# Editing a nanobody against a DUF3862 domain-containing protein

The surface that this nanobody covers on its target, a DUF3862 domain-containing protein from Eubacteriaceae, consists mostly of β-strands. Small polar side chains lie among aliphatic and aromatic ones, and parts of the backbone are open to hydrogen bonding. All structures and outcomes described here are computed predictions, not laboratory measurements.

Target sequence: MTKAQYDKITNGMTYDQVKQIIGSDGSKLSESTYKDAQGNTVNVQIFYWQGNGSSDSNANITFQGNTVASKSSYGLK

Starting nanobody: QVQLVQSGGGLVQAGGSLRLSCAASVRSANIQIMGWYRQAPGKQRELVADIYSNGNTIYADSGKGRFTISRDNAKNTVYLQMNRLKPEDTAVYYCHAIYNYRRPELAWGQGTQVTVSS

Backbone model:
Amino acid sequence: MTKAQYDKITNGMTYDQVKQIIGSDGSKLSESTYKDAQGNTVNVQIFYWQGNGSSDSNANITFQGNTVASKSSYGLK
Amino acid sequence: QVQLVQSGGGLVQAGGSLRLSCAASVRSANIQIMGWYRQAPGKQRELVADIYSNGNTIYADSGKGRFTISRDNAKNTVYLQMNRLKPEDTAVYYCHAIYNYRRPELAWGQGTQVTVSS
Repeated sequence: MTKAQYDKITNGMTYDQVKQIIGSDGSKLSESTYKDAQGNTVNVQIFYWQGNGSSDSNANITFQGNTVASKSSYGLK
Repeated sequence: QVQLVQSGGGLVQAGGSLRLSCAASVRSANIQIMGWYRQAPGKQRELVADIYSNGNTIYADSGKGRFTISRDNAKNTVYLQMNRLKPEDTAVYYCHAIYNYRRPELAWGQGTQVTVSS
């Protein structure tokens, strides 16, 4: 993943929209659930992408309810 | 491998407050995400809150407005301030971290019991 690709990712995007921007699948690091105020199950997934910088460069994207809720990166170019 | 050591927890009356702490032992790991999960008896483990190294936060609805996650990057420590506790907050609370040391890895803390009496 490049910094330009990372910067295009915004809250509310689906996984497939993110995959289209990056051009590859991420690696699922975590999956969990919780109950919302109405008793519905909300899925939370964290995905990892290798960055295009050093071997430590990367991005993590959290999907809450199947859409992007947060992201962070390290060392992207 | 990163070790997570939890402290805090215990017995508290409804309406009370607790602060949970979790310190990571690291040598050169980049800890991208730290956070808290909980598991009540007979239930599945669920997210409570996550915090990214850049300060971004994710909260599950159950503790939203009552719980605050924070982190001290210099100490590789995450905190959960829990206010206005309810009996339904009774659970074992686990901290977790996602870190990159050559590859992304997960670590889990040992768990701490939080019991909220009415």

Numbering runs sequentially along each chain and follows no antibody scheme. The binder initially engages the target through its framework and its three complementarity-determining loops, CDR1 to CDR3. Each round edits the working design, the best binder so far, and only edits that improve on it are carried forward.

## Round 1: Y52S and P104I

In CDR2, Tyr52 hydrogen-bonds to target Thr62 and lies against target Asn60, Ser70, Lys71 and Ser72. In CDR3, Pro104 rests on target Leu29 and Tyr48. According to the prediction, the double variant binds worse than the starting design. It has no reliable placement, and the effects of the edits cannot be separated.

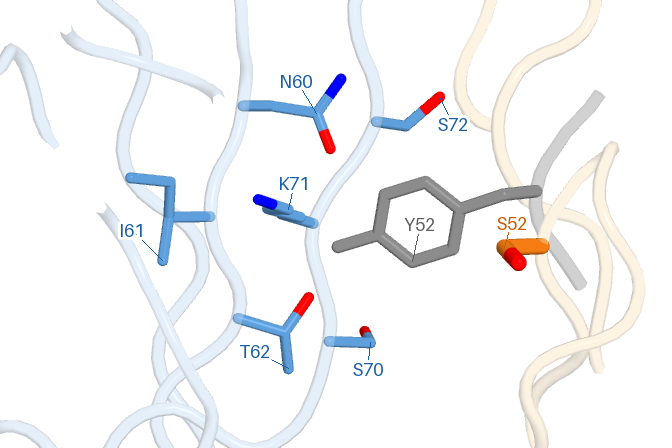
Y52S beside target Asn60, Thr62 and Ser72, with the old side chain gray, the new one orange and target residues blue. Only one of the repeated predictions is pictured each time, with dashes for its possible hydrogen bonds; the text goes by what most predictions agree on, which may be fewer bonds.

## Round 2: N56H and Y59H

In CDR2, Asn56 hydrogen-bonds to target Ser70 and the Lys71 backbone, while the backbone of Tyr59 bonds to target Gln64. With both histidines, the modelled association is disfavored relative to the working design. These bonds disappear, as does the one from binder Asn54 to target Lys71, suggesting a loosened loop.

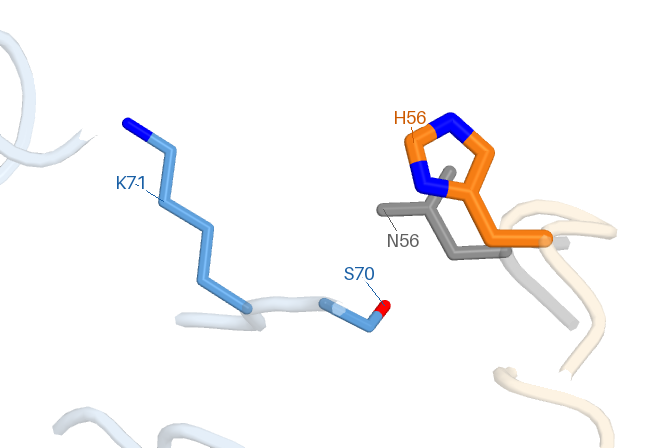
N56H beside target Ser70 and Lys71.

## Round 3: Y52M

Methionine replaces binder Tyr52, which bonds to both the side chain and backbone of target Thr62. The variant is expected to lose affinity. Met52 contacts only target Ser72, so in this setting the flexible thioether probably cannot make up for the tyrosine's bonding and broad packing.

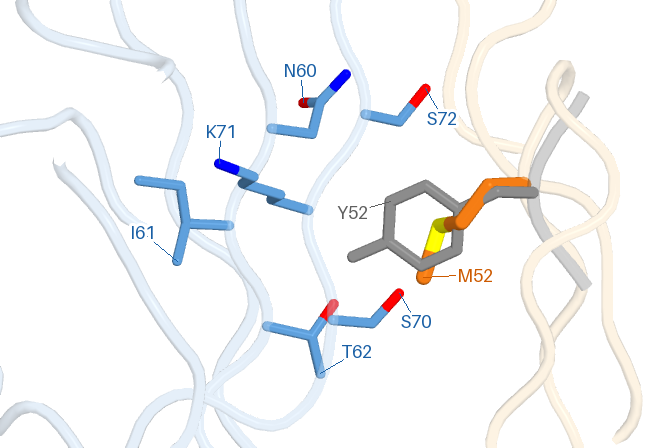
Y52M with target Asn60, Thr62 and Ser72.

## Round 4: Y52V and I98V

Valines replace binder Tyr52, the partner of target Thr62, and CDR3 Ile98, which touches target Leu29 and Ile46. The pair is predicted to be detrimental to binding. No dependable complex emerges; lost bulk at either position could be responsible.

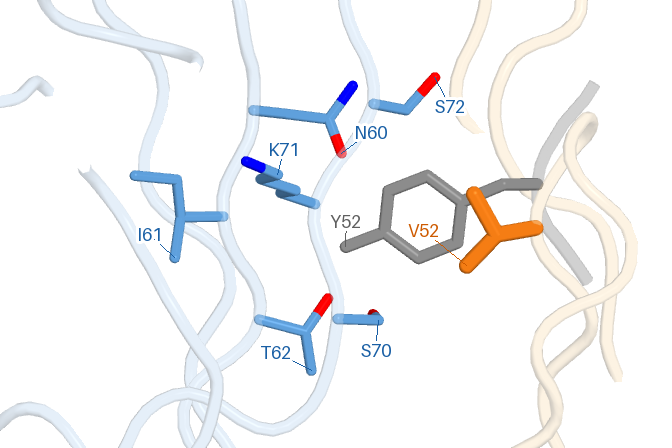
Y52V with target Asn60, Thr62 and Ser72.

## Round 5: I33Q

Ile33 in CDR1 sits against target Ile46 and Asn60. The glutamine variant is predicted to bind worse than the working design. Its position on the target is uncertain, but a polar amide is plausibly a poor neighbor for the target's isoleucine.

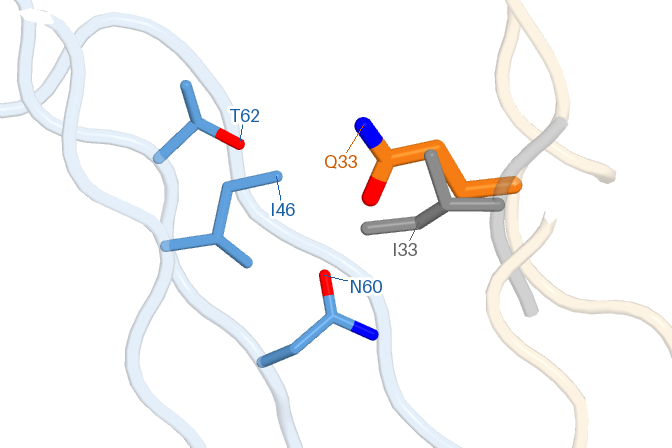
I33Q near target Ile46, Asn60 and Thr62.

## Round 6: N54Y

Asn54 in CDR2 hydrogen-bonds to the backbone of target Lys71. For the binder carrying N54Y, the computed association is disfavored. The prediction settles on no clear arrangement, perhaps because a large ring cannot reproduce the short amide's approach to the strand.

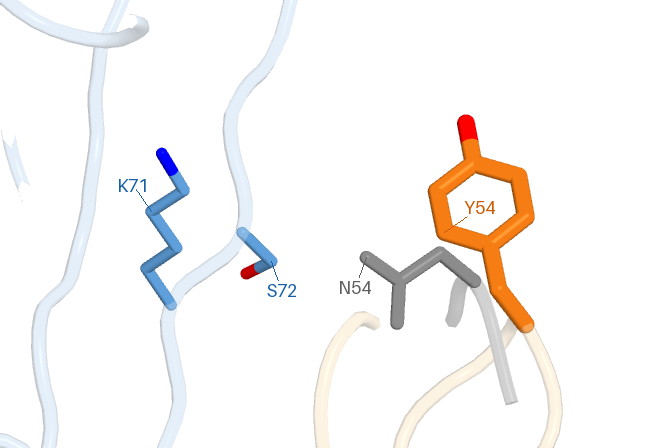
N54Y beside target Lys71 and Ser72.

## Round 7: N54S

Serine now replaces the same asparagine, the partner of the target Lys71 backbone. A loss of affinity is predicted. Ser54 makes no persistent contact, and binder Tyr52 and Asn56 also lose their bonds to the target backbone. Serine may be too short to secure the loop.

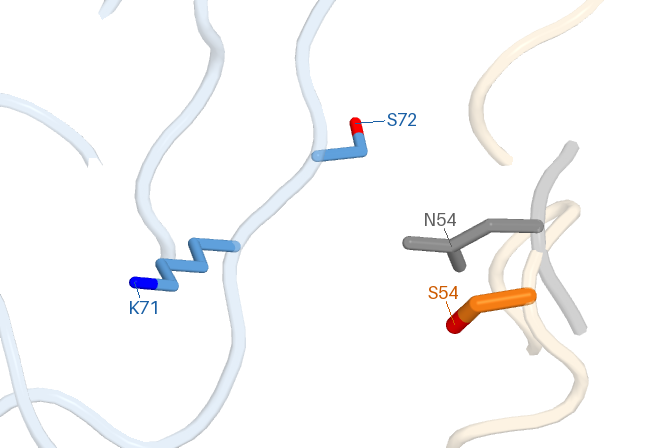
N54S beside target Lys71 and Ser72.

## Round 8: I58L

Ile58 in CDR2 covers target Thr62, Ala69 and Ser70. For modelled binding, I58L is detrimental. Leucine only grazes target Val44, Thr62 and Gln64, and binder Tyr52 loses part of its footing. Since the residues are isomers, moving the branch away from the β-carbon is the likely cause.

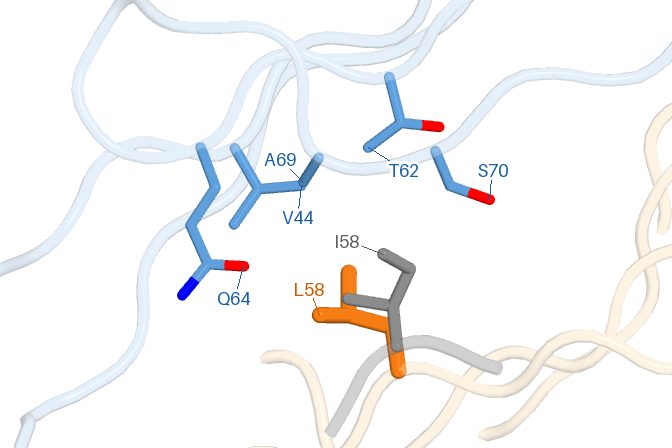
I58L among target Val44, Thr62, Gln64, Ala69 and Ser70.

## Round 9: D50V and L106E

Asp50 in CDR2 lightly brushes target Ile46, as Leu106 in CDR3 does target Leu29. According to the prediction, the double variant binds better, and it becomes the working design.

Val50 has no lasting contact, and Glu106 remains marginal. Elsewhere, binder Leu47 gains a backbone-to-backbone bond with target Thr33, and binder Tyr101 engages target Tyr48 and Tyr74. Binder Tyr52 gives up target Asn60, Ser70 and the Thr62 backbone. Removing a charge near a hydrophobic residue may let the binder settle differently, although neither edit can be credited alone.

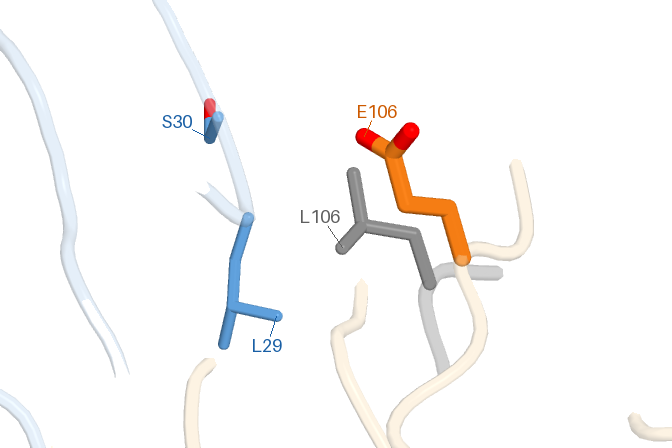
L106E near target Leu29 and Ser30.

## Round 10: N56L

Leucine replaces binder Asn56, whose amide bonds to target Ser70 and the Lys71 backbone. The predicted association is strongly disfavored relative to the new working design. No trustworthy pose results. Leucine is similar in size but cannot form side-chain hydrogen bonds, which suggests that polarity matters here.

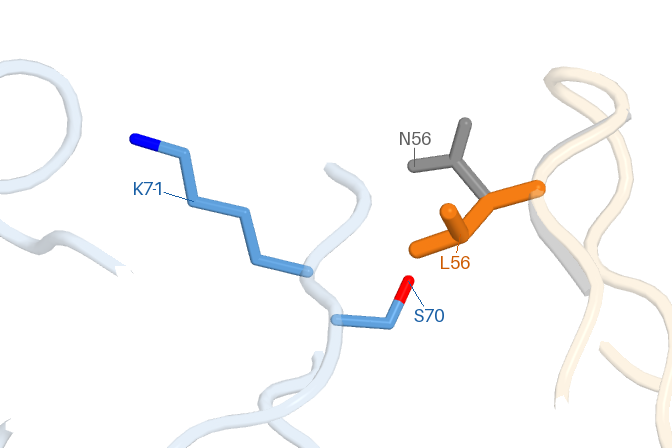
N56L, laid onto the earlier design's pose, with target Ser70 and Lys71.

## Round 11: I33W

Tryptophan replaces binder Ile33 at its contact with target Ile46 and Asn60. The variant is expected to lose much affinity. It cannot be placed reliably, possibly because the indole is too large for the space.

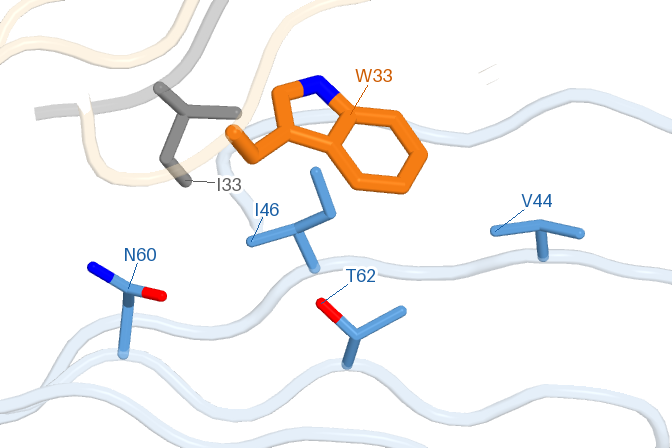
I33W among target Val44, Ile46, Asn60 and Thr62.

## Round 12: Y101T

Tyr101 in CDR3 lies against target Asp56 and Tyr74 and bonds through its backbone to target Tyr48. The edit is computed to be detrimental to binding. Threonine keeps that bond and the Asp56 contact, adds a bond to the target Asp56 backbone and reaches target Asn58, but leaves Tyr74. The aromatic packing appears to be worth more than these additions.

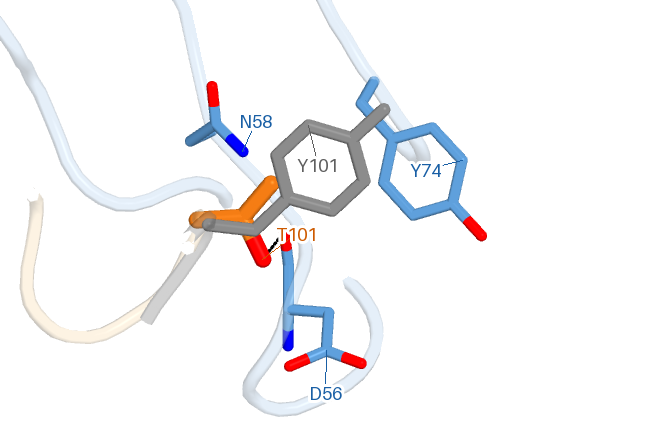
Y101T with target Asp56, Asn58 and Tyr74.

## Round 13: R102G

Arg102 in CDR3 forms a salt bridge with target Asp56, hydrogen-bonds to target Ser55 and bonds through its backbone to target Tyr48. The glycine variant is predicted to bind far worse. Gly102 merely skims Ser55 and Asp56, and binder Tyr101 loses its hold on target Tyr48, Asp56 and Tyr74. Glycine probably both removes an anchor and makes the loop more mobile.

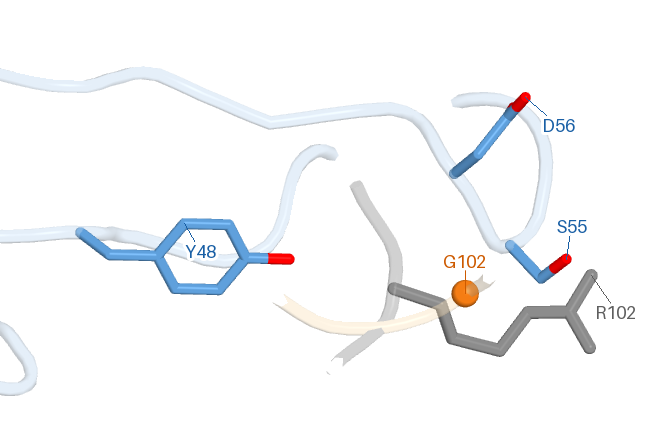
R102G with target Tyr48, Ser55 and Asp56.

## Round 14: Y52K and Y59R

Binder Tyr52 now bonds to target Thr62 and touches Ser72, while the Tyr59 backbone still bonds to target Gln64. The double variant is expected to keep about the same affinity, so the working design stands. Lys52 bonds to target Asn60 and Thr62 and lies along Ser70 to Ser72, whereas Arg59 only brushes target Tyr34 and Gln64. A gain and a loss may cancel.

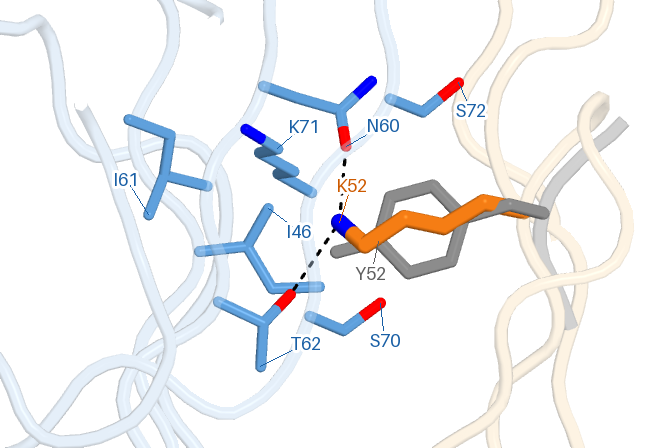
Y52K with target Asn60, Thr62 and Ser70 to Ser72.

## Round 15: I33L

Binder Ile33, still against target Ile46 and Asn60, becomes its isomer leucine. For predicted binding, the edit is severely detrimental. Again no secure pose is found. Together with glutamine and tryptophan, leucine suggests that this site depends on isoleucine's shape as well as its hydrophobicity.

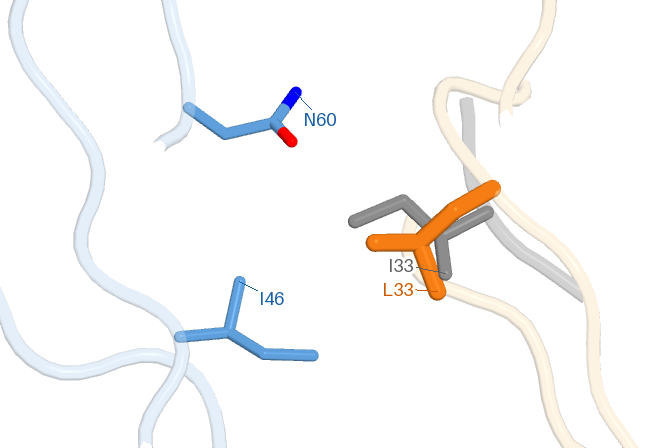
I33L beside target Ile46 and Asn60.

## Round 16: Y52M

Methionine replaces binder Tyr52 at target Thr62 and Ser72, this time alongside Val50 and Glu106. According to the prediction, the variant binds better, and Y52M is carried forward. Met52 rests against both target residues without a hydrogen bond. The contrast with round 3 suggests that tyrosine, having shed contacts in round 9, now offers less than an adaptable nonpolar chain.

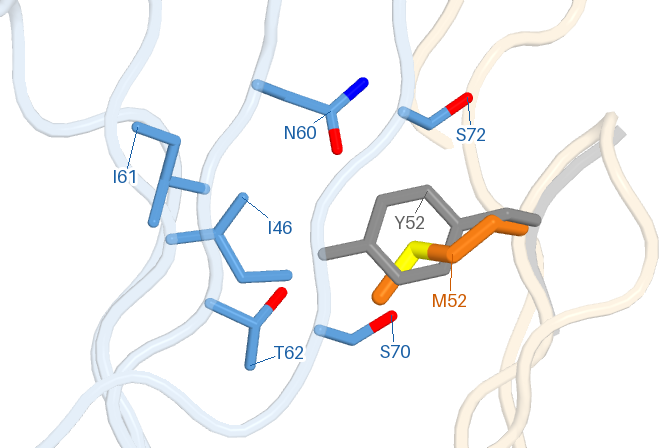
Y52M with target Ile46, Thr62, Ser70 and Ser72.

## Round 17: I98L

Ile98 in CDR3 now leans on target Leu29. With leucine there, the modelled association is strongly disfavored. Yet Leu98 touches target Leu29 and Ile46, and binder Met52 gains target Ser70. The contacts do not explain this result.

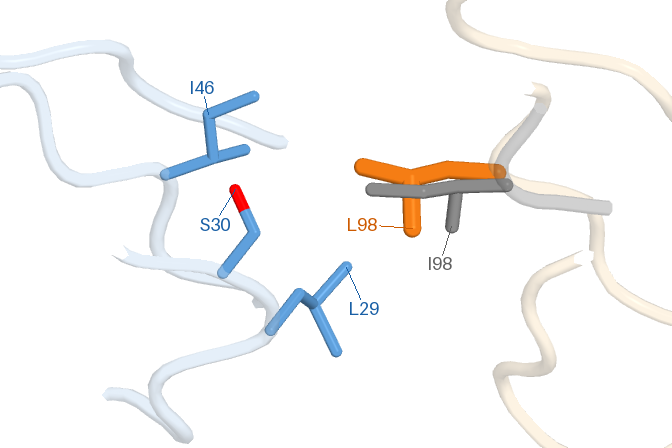
I98L near target Leu29, Ser30 and Ile46.

## Round 18: V50T and N54T

Threonines replace binder Val50, which scarcely reaches target Ile46, and Asn54, which bonds to the target Lys71 backbone. A large loss of affinity is predicted. Thr50 has no stable contact, Thr54 only grazes target Ser72, and binder Ile33 parts from target Asn60. The missing bond to Lys71 echoes round 7, though V50T may also contribute.

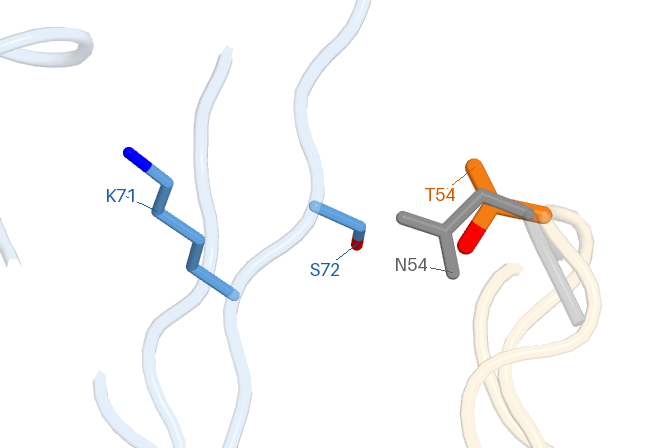
N54T beside target Lys71 and Ser72.

## Round 19: I58V

Valine shortens binder Ile58, which lies over target Thr62, Ala69 and Ser70. The edit is predicted to benefit binding and is kept. Val58 meets target Thr62 and Gln64, binder Asp61 gains a bond to target Tyr34, and binder Tyr101 reaches target Asn58. Binder Leu47 loses contact with target Tyr34, and binder Asn56 its bond to target Ser70. Valine retains the β-branch that leucine lacks, and its smaller size may allow a better fit.

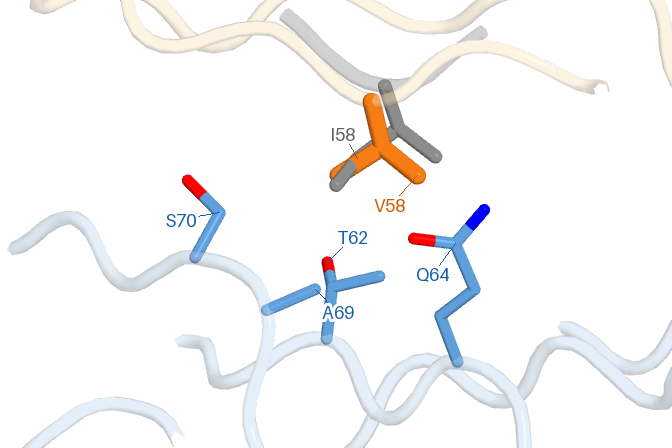
I58V among target Thr62, Gln64, Ala69 and Ser70.

## The design with D50V, Y52M, I58V and L106E

The best design overall carries these four edits. It is predicted to bind far better than the starting nanobody, and its interface is modelled with confidence.

Final sequence: QVQLVQSGGGLVQAGGSLRLSCAASVRSANIQIMGWYRQAPGKQRELVAVIMSNGNTVYADSGKGRFTISRDNAKNTVYLQMNRLKPEDTAVYYCHAIYNYRRPEEAWGQGTQVTVSS

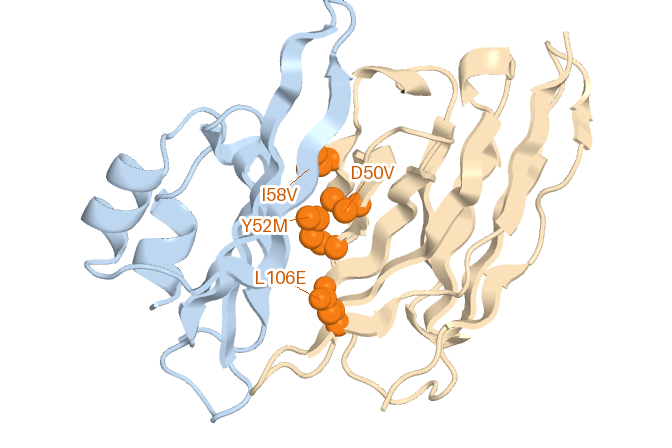
The whole final complex, with the target pale blue, the binder pale orange and the side chains that differ from the start as orange spheres.

## What this target wants from a binder

The predictions favor β-branched aliphatic side chains against the strands: binder Ile33 on target Ile46 and Asn60, binder Val58 on target Thr62 and Gln64, and binder Ile98 on target Leu29. They also favor asparagine at binder positions 54 and 56, where short amides bond to the target Lys71 backbone. In CDR3, they favor aromatic Tyr101 against target Tyr74 and the long, polar Arg102 at target Ser55, with both backbones bonding to target Tyr48. The arginine's salt bridge is not seen in the final model. Framework contacts around target Ser32 to Tyr34 complete the interface but remain untested.

At binder position 52 the preference depends on context: methionine is favored over tyrosine once Val50 and Glu106 are present, and disfavored in the starting design. The predictions argue against leucine at binder positions 33, 56, 58 and 98, glutamine or tryptophan at 33, replacing the amide at 54, and shortening the side chains at 101 or 102.